An arginine on a helix, with a glycine-containing loop just beyond it, was the most distinctive residue of this site on a flavodoxin-like domain-containing protein. The binder was a nanobody, and its residues are numbered sequentially along the chain, not by an antibody scheme. All structures and effects described here were computed, and none was measured.

The target sequence: MKIAIRYYTKSGNTRKLAEAIGRAIGVAPEDISNPLTEDVDLLFLGSSVYKAGVDKAVKRFISDLDVKVGKIVNFSSAALISGTYRQVKKLAAARGIAMADEEFHCKGSFHGLFKSHPDTVDLKNAGAFAENVVAGGK

The starting nanobody: QVQLVESGGGLVQAGGSLRLSCAASGITFVNNVMAWYRQDPGKQRALVARIFPSDLTEYDDSVKGRFTISRDNAKNTVHLQMNSLKPEDTAVYYCNAIDSDTFESYWGQGTQVTVSS

Co-folded model of the target and the binder:
């Protein structure tokens, strides 16, 4: 099984999640500025949303995919909404890319809200989520 | 320096069993993804079994129910119990570790498993 991790973050919150996922499943995470260069079975895709929808950079990353992606697995950090899953699923559907039903989201620090998040419990849960997705996907 | 040393390979008749072992030095298994791969002549290495830091496991469909990966963190070893062996299981088996900090992949020298009919 080939697995990639890509993330977009402005504050570093989603990078922390991506790093915890990467440590748990043994995959180096990279920012979405690094395009996929080979087909993958699973793409863990992370984004942050605090008030508006997913950033245009995430939309462009999905629209520009030029390799086969078997399934997108979403993860996110958010302050005022419950994550990015529905928005990313819509973008993936526009490309005919399957979306895992399993997703991870947690709170992230934003203008004094949730100052310590993602915390160590959030990071542990993200890692456990990723392991279960990889082990269960077989 | 990281060293992985496989043992337990050999010749066995179909339907038999083998237990592979991999001992590590210079890396601890408890925090790392450990795996067994196998390689047929002229082909790429293929995943056989994987064990995560949480002890969750993943198996290739062709070995599921016959092979068991396990880890002994106190001895810094990983094992592959291979039951109901088939001639198609004949390959060189490699231990693999992925460093959780650097994501570098380390490989053992391989151990030959030959299953005769």
């Amino acid at each position: 099984m080939k697995i990639a991790i890509r993330y977009y973050t402005k504050s570093g919150n989603t990078r922390k999640l991506a790093e915890a996922i990467g440590r748990a499943i043994g995959v180096a995470p990279e920012d979405i500025s690094n395009p996929l260069t080979e087909d993958v079975d699973l793409l863990f895709l992370g984004s942050s949303v605090y008030k508006a929808g997913v950033d245009k950079a995430v939309k462009r990353f999905i629209s520009d995919l030029d390799v086969k992606v078997g399934k997108i697995v979403n993860f996110s950090s958010a302050a005022l909404i419950s994550g990015t899953y529905r928005q990313v699923k819509k973008l993936a559907a526009a490309r005919g890319i399957a979306m895992a039903d399993e997703e991870f989201h947690c709170k992230g620090s934003f203008h004094g809200l949730f100052k310590s998040h993602p915390d160590t419990v959030d990071l542990k849960n993200a890692g456990a989520f990723a392991e279960n997705v990889v082990a269960g996907g077989k | 320096q990281v060293q992985l040393v496989e043992s337990g390979g050999g010749l066995v008749q179909a339907g038999g069993s083998l237990r592979l072992s991999c001992a590590a030095s210079g890396i601890t298994f408890v925090n790392n993804v450990m795996a067994w791969y196998r390689q047929d002549p002229g082909k790429q290495r293929a995943l056989v079994a994987r064990i995560f830091p949480s002890d969750l496991t993943e198996y290739d469909d062709s070995v599921k129910g016959r092979f068991t990966i396990s880890r002994d963190n106190a001895k810094n070893t990983v094992h592959l119990q291979m039951n109901s062996l088939k001639p198609e299981d004949t390959a060189v088996y490699y231990c693999n570790a992925i460093d959780s900090d650097t994501f570098e992949s380390y490989w053992g020298q391989g151990t030959q498993v030959t299953v005769s009919s």

In the starting model, the binder's CDR2 faced the target's C-terminal end. Its F52 lay against I25, E131 and V134, S54 hydrogen-bonded to E131, L56 rested on E131 and N132, and E58 reached K138. From CDR1, V33 touched the target's I25. From CDR3, I98 met G26, while F103 spread over G22, R23 and the loop from G26 to P29. Each mutant was made from, and compared with, the best design up to that point, which I call the parent sequence.

As a result of S100D, predicted affinity fell sharply. The binder's S100, in CDR3, had only grazed the target's R23, and with aspartate there the complex could not be placed reliably. An acid near an arginine might have been expected to form a salt bridge, so the contacts did not explain the loss. The edit was dropped.

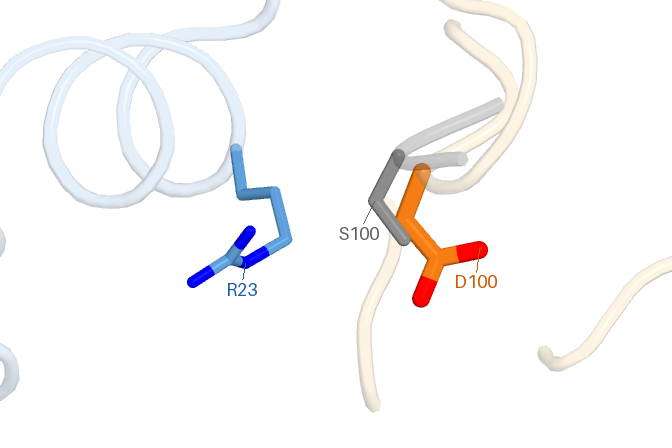
S100D beside the target's R23, overlaid on the parent's pose, with the old side chain in gray, the new one in orange and target residues in blue. These views use one predicted model apiece and draw its polar contacts as dashes; a bond that most other predictions lack is treated as absent in the text.

Carrying F52H, the binder was severely impaired in predicted binding relative to the parent sequence. The phenylalanine in CDR2 had lain across the target's I25, E131 and V134, whereas the histidine mutant had no dependable pose. Histidine keeps a flat ring but is smaller and more polar, and probably made a poor cover for the hydrophobic I25 and V134.

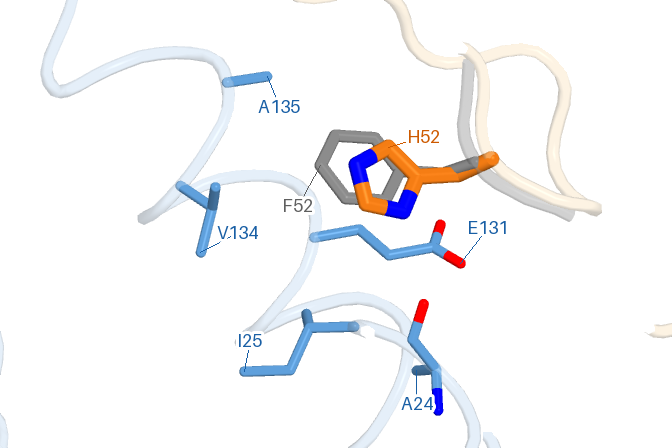
F52H overlaid on the parent's pose, with the target's A24, I25, E131, V134 and A135.

The sequence containing I98T was predicted to bind the target far more loosely. The binder's I98, in CDR3, had rested on the target's G26, and with threonine no convincing complex emerged. Threonine keeps the branching of isoleucine but is shorter and carries a hydroxyl. Without a trustworthy pose, I could not tell whether that contact was itself the trouble, and isoleucine stayed.

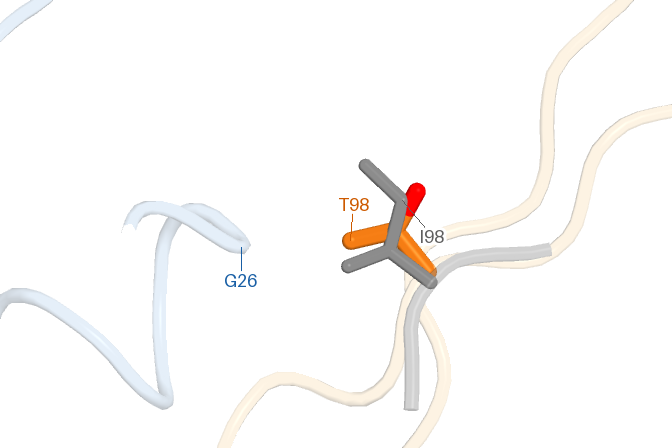
I98T overlaid on the parent's pose, next to the target's G26.

With V33I, computed affinity dropped steeply. The valine in CDR1 had sat against the target's I25, and the isoleucine mutant could not be docked with any certainty. The edit adds just one carbon and no polarity, which suggested that there was little spare room at this position, although no clash could be confirmed.

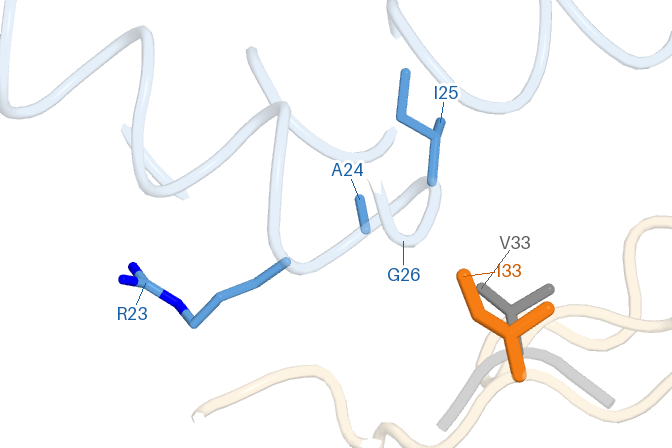
V33I overlaid on the parent's pose, with the target's R23, A24, I25 and G26.

The binder carrying L56H was much poorer than the parent sequence in predicted binding. Leucine at this CDR2 position had leaned on the target's E131 and N132, and histidine left the binding mode unresolved. Those neighbours have polar tips, but their carbon stems can support a nonpolar side chain, and a rigid ring may have fitted there less well than leucine. The parent was still the starting nanobody.

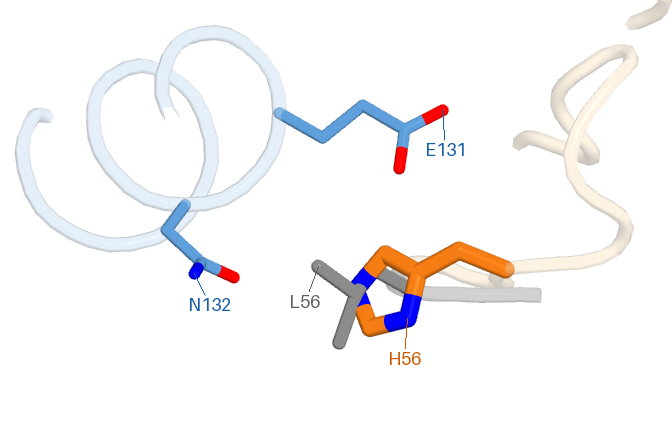
L56H with the target's E131 and N132.

The mutant containing P53R was predicted to bind more tightly. The proline in CDR2 had only skimmed the target's A24 and E131, while the arginine reached over to lie against R23. Elsewhere, the binder's V33 gained contact with G26 and S100 settled against R23. Two arginines can associate despite their like charge, by stacking their flat ends or aligning their carbon stems. The longer reach probably helped, and removing proline may also have let the loop adjust. This mutant became the parent sequence.

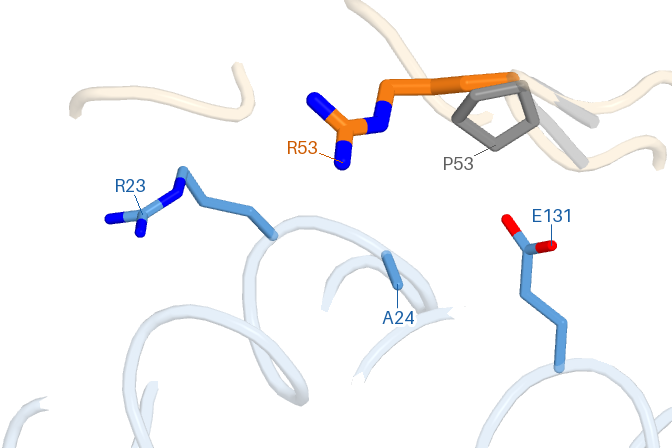
P53R with the target's R23, A24 and E131.

As a result of R50K, modelled affinity decreased greatly. The binder's R50, at the start of CDR2, had been in only marginal contact with the target's M1, I3 and V134, and the lysine merely brushed I25. The charge was conserved, and such faint contacts did not account for so large an effect. Arginine's broad head may have helped to support the surrounding binder residues, and it was retained.

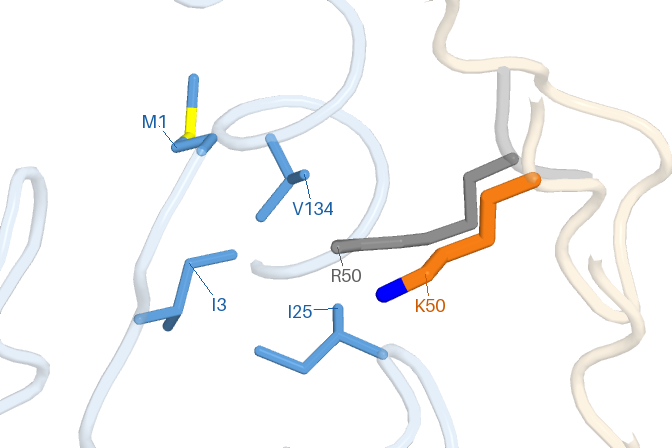
R50K with the target's M1, I3, I25 and V134.

Carrying F52R, the binder was heavily impaired in computed binding. The phenylalanine's contacts with the target's I25, E131 and V134 gave way to a complex with no credible pose. Arginine could in principle have paired with E131, but it also brought a charge to a largely hydrophobic patch. Taken with the histidine result, this suggested that the position needed a sizeable nonpolar surface more than a partner for the glutamate.

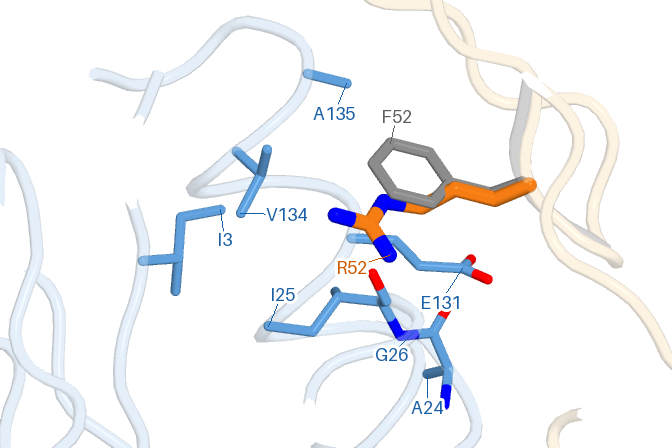
F52R overlaid on the parent's pose, with target residues including I25, E131 and V134.

The sequence containing E58A bound more tightly in the prediction. In the parent, this glutamate at the far end of CDR2 had lain against the target's V134, and the alanine sat on A135 instead. The binder's L56 also picked up A135, and R53 and S100 each formed a hydrogen bond to the backbone of R23. In exchange, V33 came away from I25 and G26, and F103 from R23. I inferred that taking a charged group off a hydrophobic surface had let the nanobody settle into a better position. The edit was carried forward, making P53R+E58A the parent sequence.

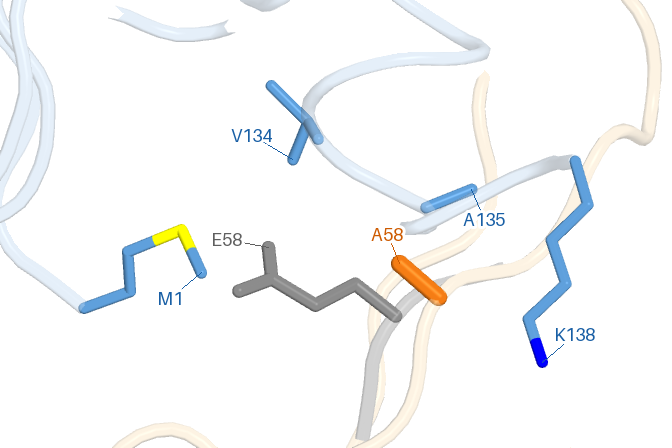
E58A with the target's M1, V134, A135 and K138.

With F103N, predicted affinity decreased drastically. The CDR3 phenylalanine had covered the target's G22, G26, V27, A28 and P29, and the asparagine mutant had no reliable placement. Glycines and other small residues leave a shallow surface on which an aromatic ring can lie flat. A short polar amide presumably could not cover it, and the edit was discarded.

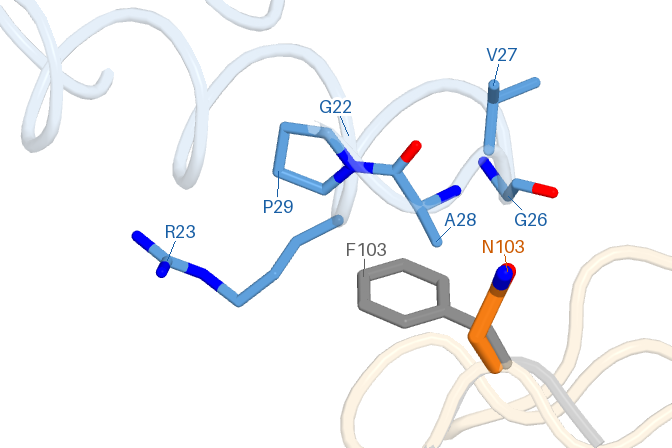
F103N overlaid on the parent's pose, with the target's G22, R23 and G26 to P29.

Relative to the parent sequence, the binder carrying S100W was impaired in predicted binding. Serine had both touched the target's R23 and hydrogen-bonded to its backbone. Tryptophan also touched R23 and made a hydrogen bond to it, now through the binder's own backbone. Further off, the binder's V33 regained I25 and F103 regained R23, but R53 lost its hydrogen bond, A58 left A135 and F103 left G26. The bulky ring appeared to have been accommodated at the expense of the fit elsewhere, so it was not kept.

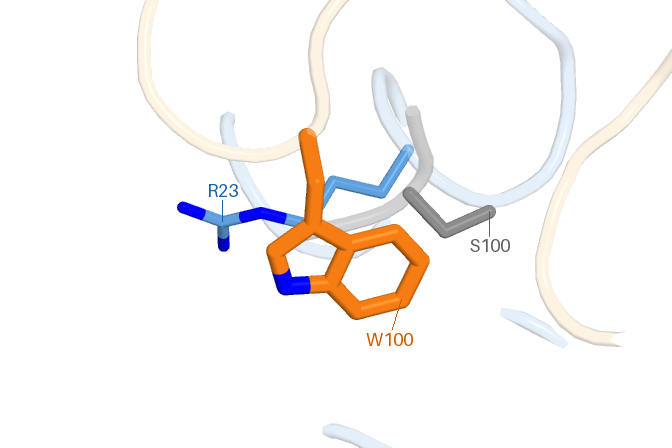
S100W at the target's R23, with the parent binder overlaid on the mutant's pose.

The mutant containing S100A was computed to bind the target more tightly. Alanine kept the contact with the target's R23 and gave up serine's hydrogen bond to its backbone. That bond was evidently dispensable, perhaps because it did not repay the cost of stripping water from the hydroxyl. Alongside aspartate and tryptophan, the result pointed to a position best suited to a small nonpolar side chain. The parent sequence became P53R+E58A+S100A.

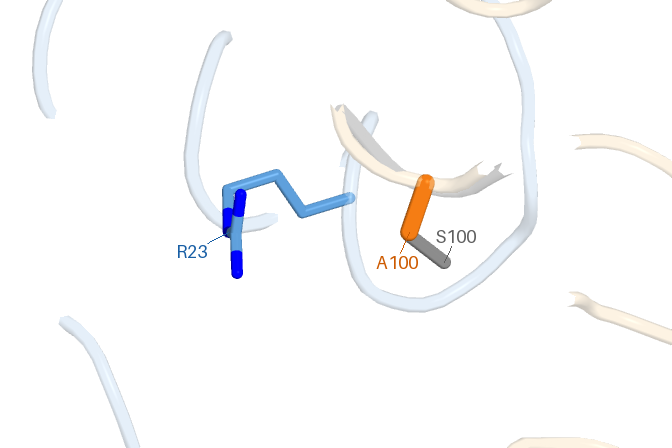
S100A against the target's R23.

When I98T was made in this new parent, predicted affinity held about level. Threonine rested on the target's G26 just as isoleucine had. The same edit had been very costly in the starting nanobody, so its effect depended on the rest of the sequence. The intervening edits may have anchored the complex well enough to tolerate a smaller side chain here. With no clear gain, isoleucine remained.

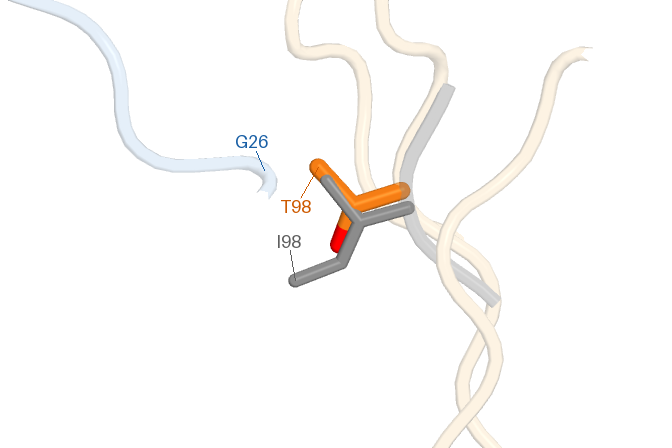
I98T against the target's G26.

Carrying L56Y, the binder was weaker in modelled binding than the parent sequence. Leucine had contacted the target's E131, N132 and A135, and tyrosine kept E131 and A135 but lost N132. The binder's R53 gained some packing against R23, which did not make up the difference. As with histidine, a flat ring seemed to follow this helix surface less well than a branched aliphatic chain, and leucine was retained.

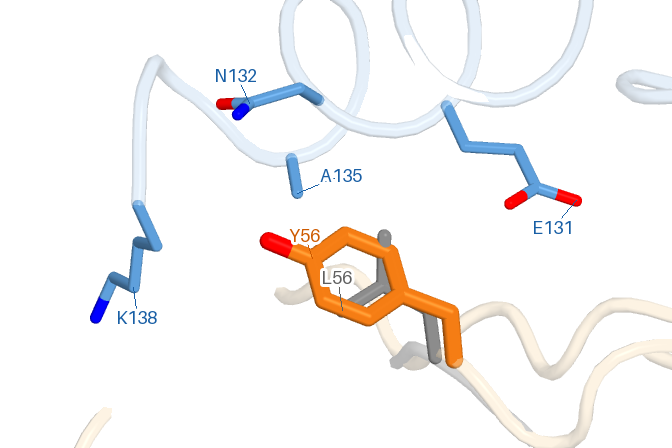
L56Y with the target's E131, N132, A135 and K138.

The sequence containing R53K was expected to bind far more loosely. The binder's arginine had hydrogen-bonded to the backbone of the target's R23, despite lying close to its positive charge, whereas lysine made only glancing contact with R23. Positive charge alone was therefore not enough. Arginine's longer reach and flat, hydrogen-bonding head were the likelier reasons for its advantage over both proline and lysine.

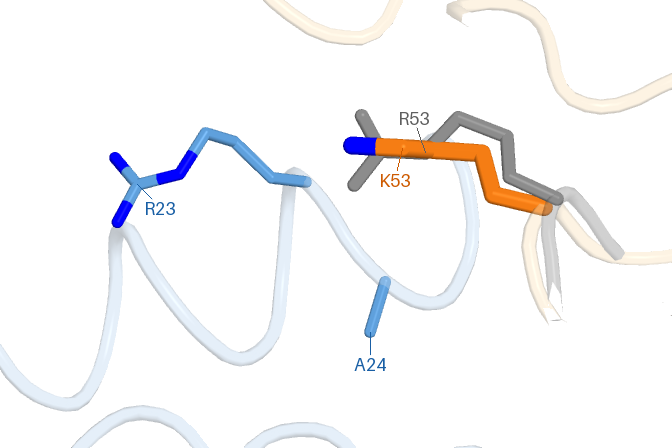
R53K with the target's R23 and A24.

As a result of F103L, predicted affinity fell a long way. Leucine still touched the target's G26 and A28 but no longer reached G22, V27 or P29, and the binder's R53 lost its hydrogen bond to R23. Together with the asparagine mutant, this suggested that hydrophobicity alone was insufficient and that the breadth of the ring mattered. Phenylalanine stayed.

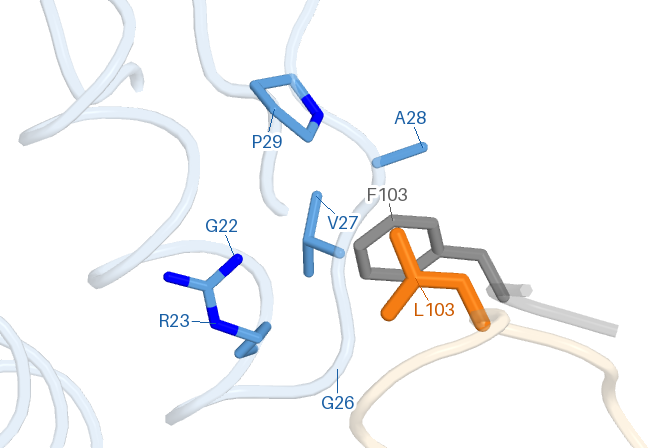
F103L with the target's G22, R23 and G26 to P29.

The best design overall was P53R+E58A+S100A. It was predicted to bind far better than the starting nanobody, though its modelled interface was only moderately certain.

Its sequence: QVQLVESGGGLVQAGGSLRLSCAASGITFVNNVMAWYRQDPGKQRALVARIFRSDLTAYDDSVKGRFTISRDNAKNTVHLQMNSLKPEDTAVYYCNAIDADTFESYWGQGTQVTVSS

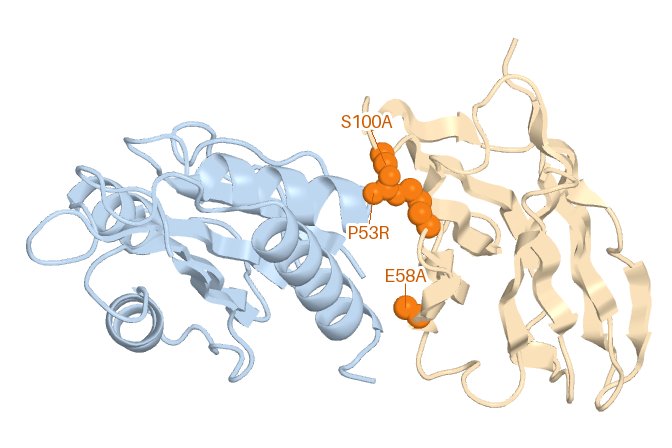
The whole final complex, with the target in pale blue, the binder in pale orange and the side chains changed by P53R+E58A+S100A as orange spheres.

The predictions favored a binder with two phenylalanines, F52 on the target's I25, E131 and V134, and F103 across G22 and the loop from G26 to P29. Around the target's R23, they favored an arginine at binder position 53 to reach the backbone and a small, nonpolar alanine at 100. On the C-terminal helix, they favored leucine at 56 and alanine at 58. The final model also showed the binder's D101 in a salt bridge with R23 and its S54 hydrogen-bonded to E131, though neither was tested by an edit. Position 98 accepted isoleucine or threonine against G26, but threonine only in the improved sequence. The things to avoid, by these predictions, were polar or smaller replacements for either phenylalanine, lysine in place of arginine at 50 or 53, histidine or tyrosine at 56, extra bulk at 33, glutamate at 58, and an acidic or bulky residue at 100.